# Nanobody substitutions against a Bacteroidota arsenate reductase

The target is arsenate reductase from Bacteroidota: MHLRNEELTLLYNANNSRDRQTLAMAMTITSHINKQEVNSVNISGTMFRLMVDRLQTDPKRLLNKADLEYQRIHRGSEYNTAIWLEAIKRRPELLRAPVAMYRGKAIICDTPTSIFRLVGPASATA

The starting nanobody, numbered sequentially along its chain: QVQLQESGGGLVQAGGSLRLSCAASGTTFIIYAAGWYRQAPGKERELVAGILNDGSPAYADSVKSRFTISRDNAKNTVYLQMNSLKPEDTAVYYCAAVFSGDLRRLYWGQGTQVTVSS

Folding the sequences together gives this model.
């Protein structure tokens, strides 16, 4: 069975220095990183939806509430990950912080060292 | 050619301390991020501590409060101060680093043995 599940997926903005620090910290966790860089035309919508589904917190925390696009995409109480991803692609600054998924859990990396929360002995406490 | 050289390992009694060093050479770029890993026989290599270019540290829960990671940018060196050592800390300790000029590649040291006797 498995062994390729050591991959870490990171959604980040390469133009943001804190996001680049987060990538560098992720590299110290594993050499197998699936980089979902928001300025790239090849961002996976399927992977974005999976990361949002695996968050243990309100997905709206992904978004920078101070950005002008925020109000346009949050009309009413519903959210749509495809709309969110397209908005982030138009304005990468809408992504408030990197999102990382590792070993079936996803977190929002509020600081570059937050990514260590995905690393645990046997994953019992992550 | 870029190299990371670990030093400071050895044999120590439980409750004792060791300081590991990881010095980078063969490059003009500074360490941008670095980590200390350890691997005991028959176990997966695990990350125990990491540090960013601005000095911000992170620790695995198993070593929190006992280990301190630090850096000296003038020497392009990262340190791991290990206090209150336990027999379960016995492992080969590896340094790994990403340099400011190439965020696509992780460099590894050769490892240093730490043995904690009871």
């Amino acid at each position: 069975m498995h062994l390729r599940n050591e991959e870490l997926t990171l959604l980040y903005n390469a133009n943001n220095s804190r996001d680049r620090q987060t990538l560098a910290m992720a590299m110290t966790i594993t050499s197998h990183i699936n980089k979902q860089e928001v300025n790239s035309v090849n961002i996976s919508g399927t992977m974005f939806r999976l990361m949002v589904d695996r968050l243990q917190t309100d997905p709206k925390r992904l978004l920078n509430k101070a950005d002008l696009e925020y109000q346009r995409i949050h009309r009413g109480s519903e959210y749509n990950t495809a709309i969110w991803l397209e908005a982030i692609k138009r304005r990468p600054e809408l992504l408030r912080a990197p999102v990382a998924m590792y070993r079936g859990k996803a977190i929002i990396c509020d600081t570059p060292t937050s990514i260590f929360r995905l690393v645990g002995p046997a994953s019992a406490t992550a | 050619q870029v190299q990371l050289q670990e030093s400071g390992g050895g044999l120590v009694q439980a409750g004792g301390s060791l300081r590991l060093s990881c010095a980078a050479s063969g490059t003009t770029f500074i360490i941008y991020a670095a980590g200390w890993y350890r691997q005991a026989p028959g176990k997966e290599r695990e990350l125990v501590a990491g540090i960013l270019n601005d000095g911000s540290p992170a620790y695995a829960d198993s070593v929190k409060s006992r280990f301190t990671i630090s850096r000296d940018n003038a020497k392009n060196t990262v340190y791991l101060q290990m206090n209150s050592l336990k027999p379960e800390d016995t492992a080969v300790y590896y340094c790994a680093a990403v340099f400011s000029g190439d965020l696509r590649r992780l460099y590894w040291g050769q490892g240093t043995q730490v043995t904690v006797s009871s």

Every structure and effect described here comes from computer prediction rather than measurement.

1. For Val98Arg, the model predicts impaired binding. In the binder's CDR3, Val98 rests against target Met27. Arginine keeps that contact, reaches Ser31 and hydrogen-bonds to the backbone of Met27 and Thr30. However, the nanobody shifts, and its Tyr32 and Ala33 leave target Ala24. The new bonds apparently do not repay the disturbed fit.

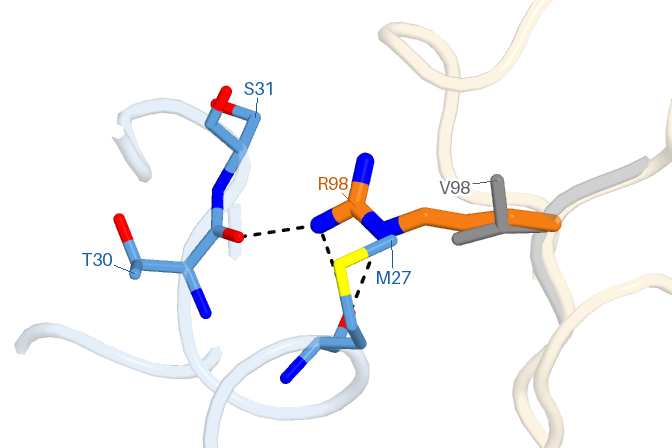
Val98Arg near target Met27, Thr30 and Ser31, with the old binder laid onto the new pose (old side chain gray, new orange, target residues blue). In every panel, a dashed line is a polar contact in that particular model; the text follows the consensus of the predictions, so the two can differ.

2. The predicted interaction is essentially unaffected by Asp54Thr. Both side chains at this CDR2 position only graze target Gln21, so removing the negative charge seems to matter little. The starting design stays.

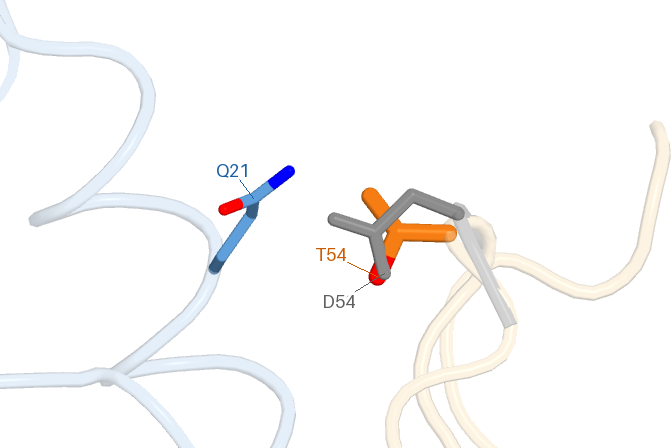
Asp54Thr beside target Gln21.

3. Tyr32Met is a predicted gain for binding. In CDR1, tyrosine lies against target Gln21 and Ala24, and methionine extends this to Arg20. A flexible, nonpolar chain may follow the helix surface better than a rigid ring. Elsewhere, binder Arg45 meets target His2, while binder Leu106 and Trp108 meet Leu3. Met32 is carried forward.

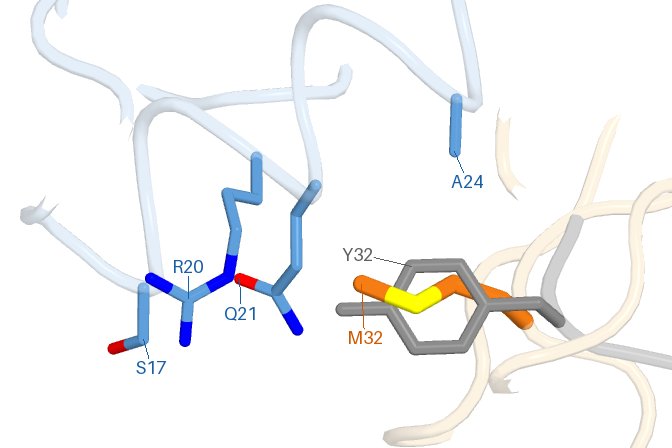
Tyr32Met with target Ser17, Arg20, Gln21 and Ala24.

4. Modelled binding improves with Gly35Thr. Glycine, in CDR1, hardly reaches target Thr28, whereas threonine hydrogen-bonds to it, probably filling a small gap with a suitable polar partner. Binder Ala33 also gains Met25 and binder Leu106 gains Thr28, although the contact with target His2 goes. Thr35 joins Met32 in the best design so far.

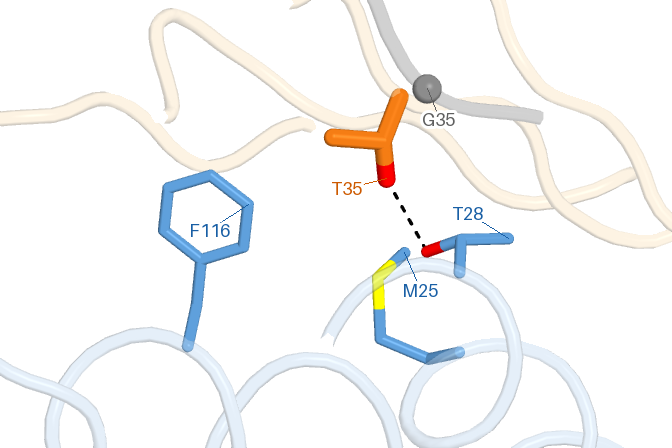
Gly35Thr with target Met25, Thr28 and Phe116.

5. The computed interaction suffers with Val98Lys. Valine now touches target Ala24 and Met27; lysine trades Ala24 for Thr28. Binder Tyr37 gains a hydrogen bond to the Ile29 backbone, but binder Leu103 loses Arg20. A long, charged chain seems poorly suited to this largely nonpolar spot, and valine stays.

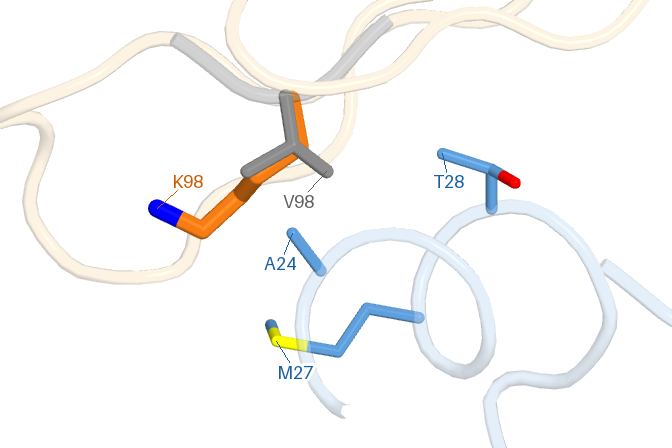
Val98Lys with target Ala24, Met27 and Thr28.

6. Val98Arg, now made alongside Met32 and Thr35, is a large predicted loss. Arginine hydrogen-bonds to the backbone of target Met27 and touches Thr28, but gives up Ala24. Although the backbone of binder Pro57 gains a bond to Thr113, binder Met32 loses Arg20, Gln21 and Ala24. As in design 1, arginine appears to pull CDR1 off the helix, so it is dropped.

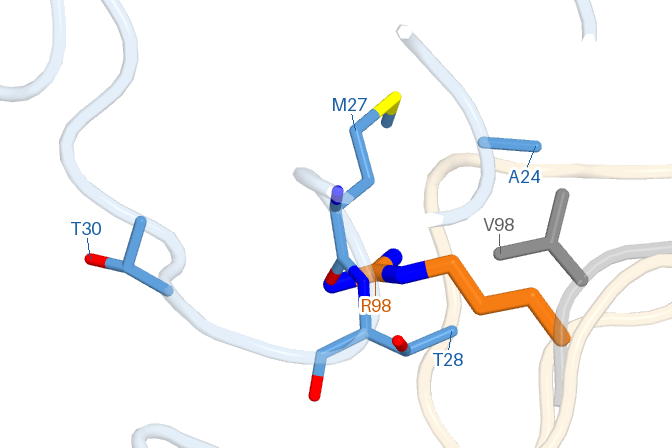
Val98Arg with target Ala24, Met27, Thr28 and Thr30.

7. The model predicts improved binding for Leu52Ile/Leu103Met/Leu106Val. In CDR2, Ile52 keeps target Gln21, Met25 and Pro112 but lets go of Thr113. In CDR3, position 103 moves from Arg20 to Leu23 and Ala24, and position 106 from Leu3 and Thr28 to Met27. Binder Val98 also gains Thr28. These hydrophobic swaps plausibly fit the helix's nonpolar face better, though none can be credited alone. All three are carried forward.

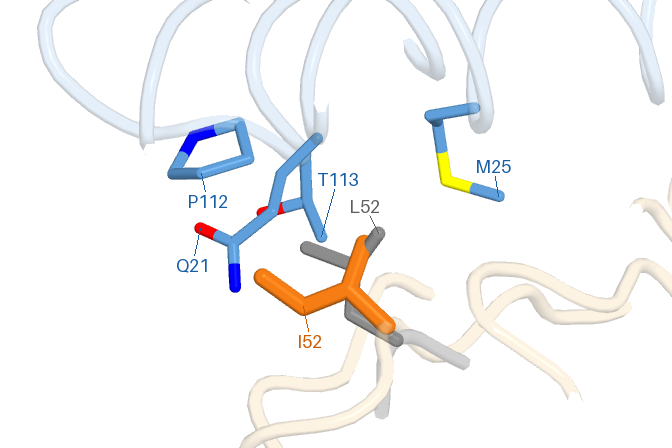
Leu52Ile with target Gln21, Met25, Pro112 and Thr113.

8. The predicted interaction suffers severely with Gly50Arg/Ser56Phe/Pro57Ser. Beforehand, these CDR2 residues make only slight contact: Gly50 with target Met25 and Phe116, and Ser56 and Pro57 with Thr113. The variant cannot be placed reliably on the target, so its contacts offer no explanation. Crowding a charged arginine into glycine's space is one possible cause, and the set is discarded.

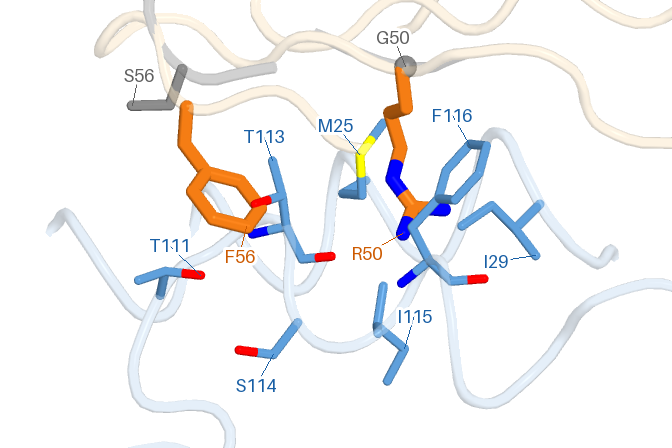
Gly50Arg and Ser56Phe, laid onto the earlier design's pose, near target Met25, Ile29, Thr113 and Phe116.

9. Pro57Tyr makes little difference to predicted binding. Like proline, tyrosine merely brushes target Thr113, suggesting that the ring finds no surface to cover. Binder Asp54 settles against Gln21 while binder Ala58 loses Thr113. Proline is retained.

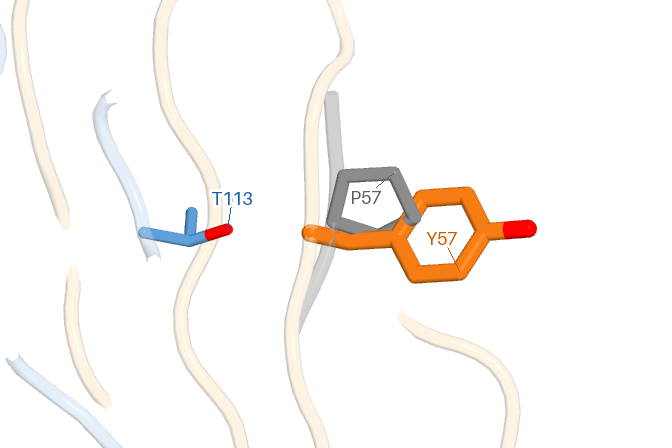
Pro57Tyr beside target Thr113.

10. Modelled binding is impaired by Thr35Leu/Asp54Tyr/Tyr59Ile. Leu35 touches target Thr28, Ile29 and Phe116 but cannot make threonine's hydrogen bond. Tyr54 bonds to Gln21 through its backbone, and Ile59, in CDR2, stays as marginal to Phe116 as tyrosine was. Binder Asn53 swaps its side-chain bond to Gln21 for a backbone one, and Ser56 gains a backbone bond to Thr113, while Leu47 loses target Ile29 and Val98 loses Thr28. Losing the Thr35 bond may contribute, but its effect is not isolated. None is kept.

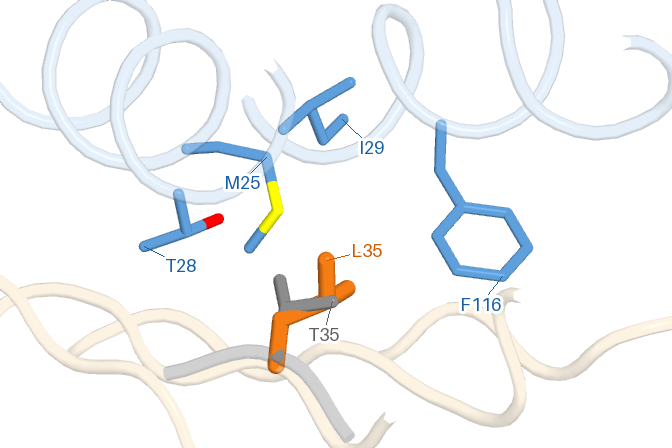
Thr35Leu with target Met25, Thr28, Ile29 and Phe116.

11. The computed interaction is about the same with Asn53Arg. In CDR2, asparagine hydrogen-bonds to target Gln21, whereas arginine simply lies against it, and binder Ile52 regains Thr113. The bond seems dispensable, or the new contacts offset its loss. Asn53 stays.

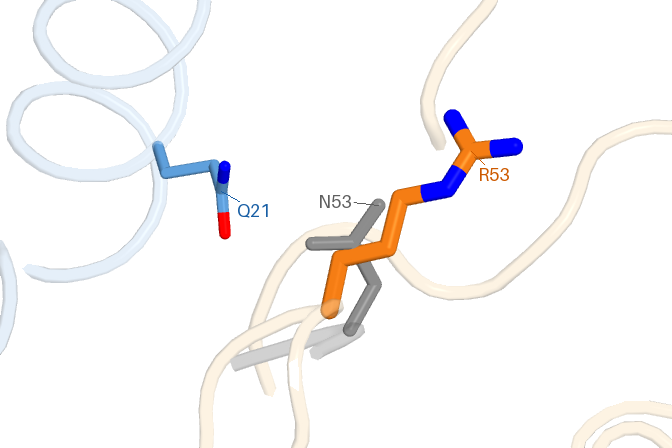
Asn53Arg beside target Gln21.

12. Ala33Leu/Tyr59Arg/Ala96His is a heavy loss for predicted binding. Leu33, in CDR1, keeps alanine's contacts with target Ala24 and Met25, and Arg59 finds no lasting partner. In CDR3, His96 presses on Thr28 and bonds to its backbone, where alanine scarcely reached. Yet the nanobody shifts: its Met32 loses Ala24, and its Ile52 loses Gln21 and Met25. Added bulk at 33 or 96 may push it off the helix. The set is rejected.

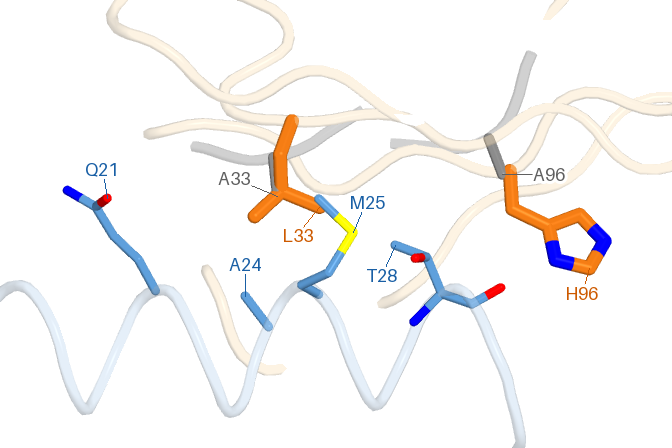
Ala33Leu and Ala96His with target Gln21, Ala24, Met25 and Thr28.

13. For Tyr59Leu, the model predicts practically unaltered binding. Either residue only skims target Phe116, so the aromatic ring and its hydroxyl appear to contribute little. Tyrosine remains.

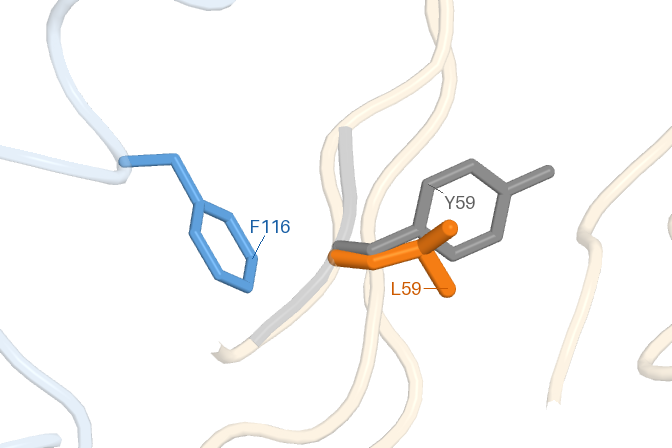
Tyr59Leu beside target Phe116.

14. The predicted interaction is largely unaffected by Arg104Leu. This CDR3 position sits at the fringe of target Met27 before and after. A nonpolar side chain probably helps only when it lies close enough to bury surface. Arg104 is retained.

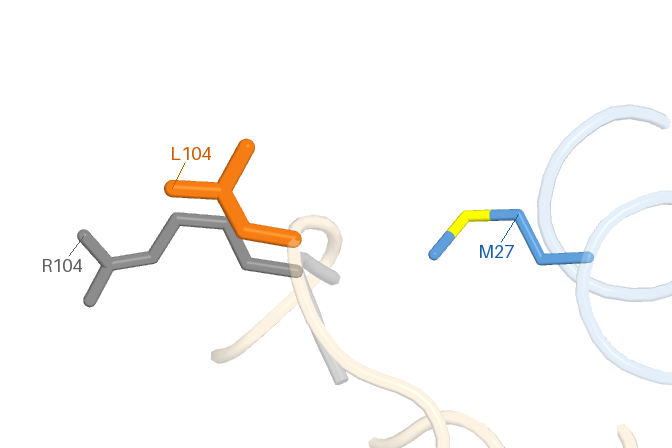
Arg104Leu beside target Met27.

15. Thr35Trp/Pro57Gln/Tyr59His is a major predicted loss. The original Thr35 hydrogen-bonds to target Thr28, while Pro57 and Tyr59 are peripheral to Thr113 and Phe116. No dependable arrangement emerges for the variant, so new contacts cannot be read. Since 57 and 59 each tolerated another substitution, the bulky tryptophan is the likeliest suspect, though it is not tested alone. All three are dropped.

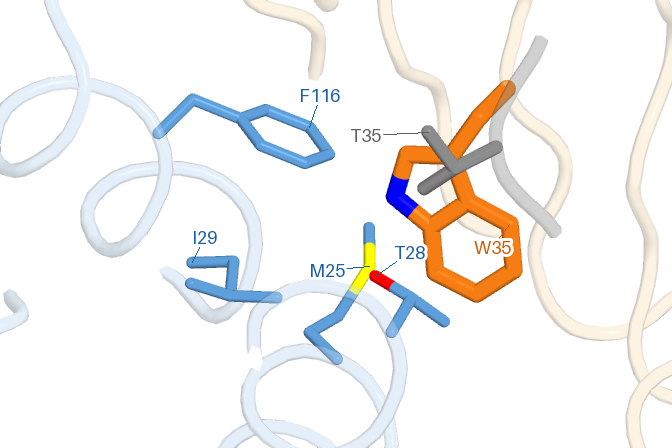
Thr35Trp near target Met25, Thr28, Ile29 and Phe116.

16. Modelled binding is strongly impaired by Gly50Leu/Ala96Leu/Val106Met. Leu50 reaches target Met25, Thr113 and Phe116, and Leu96 meets Thr28, where the smaller originals hardly touched. Meanwhile, Met106 loosens valine's contact with Met27, and binder Ala58 loses Phe116. The contacts do not fully explain so large a drop; the leucines may overfill tight spaces. The best design so far stands.

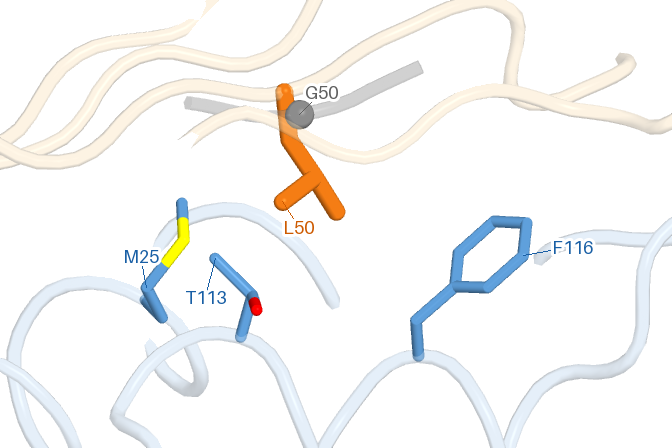
Gly50Leu with target Met25, Thr113 and Phe116.

17. The computed interaction hardly changes with Asn53Ser. Serine's hydroxyl can stand in for asparagine's amide, and the hydrogen bond to target Gln21 persists, while binder Ile52 again picks up Thr113. With no clear advantage, serine is not adopted.

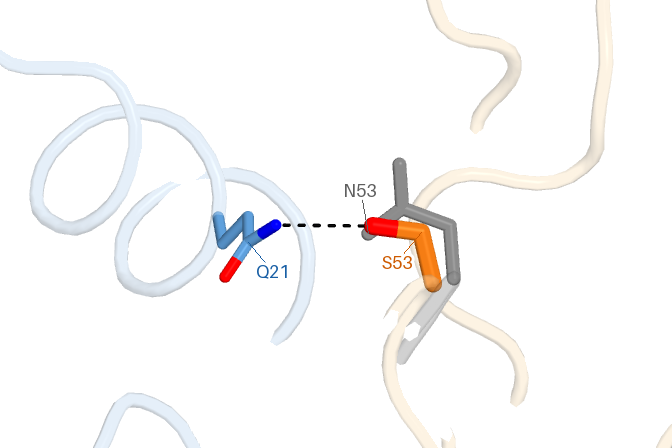
Asn53Ser beside target Gln21.

The best design overall is design 7, which carries Tyr32Met/Gly35Thr/Leu52Ile/Leu103Met/Leu106Val. It has a confidently modelled interface and is predicted to bind far better than the starting nanobody.

Its sequence is: QVQLQESGGGLVQAGGSLRLSCAASGTTFIIMAATWYRQAPGKERELVAGIINDGSPAYADSVKSRFTISRDNAKNTVYLQMNSLKPEDTAVYYCAAVFSGDMRRVYWGQGTQVTVSS

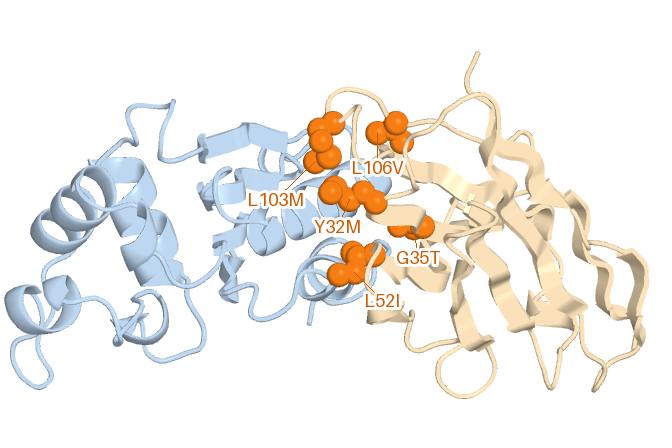
The final complex, with the target pale blue, the binder pale orange and side chains that differ from the start as orange spheres.

Against this target, the predictions favor a close, mostly nonpolar fit along the helix from Arg20 to Ile29. On the binder, that means flexible Met32 and small Ala33 over target Ala24, Met103 against Leu23 and Ala24, and compact Val98 and Val106 against Met27. Binder Ile52 spans target Gln21, Met25 and Pro112, while framework Leu47 covers Ile29 and Phe116, and Ala58 covers Thr113 and Phe116.

The favored polar contacts are a small hydrogen-bonding side chain at binder position 35, with threonine meeting target Thr28, and framework Tyr37 bonding to the backbone of Thr28 and Ile29. Binder position 53, beside Gln21, accepts asparagine, serine or arginine, and the single substitutions at 54, 57, 59 and 104 make little predicted difference.

The predictions argue most directly against long, positively charged residues at binder position 98. They also suggest keeping 33, 35, 50 and 96 small, although bulky residues there appear only in combinations. An extra hydrogen bond or contact is not favored when it costs the existing fit against the helix.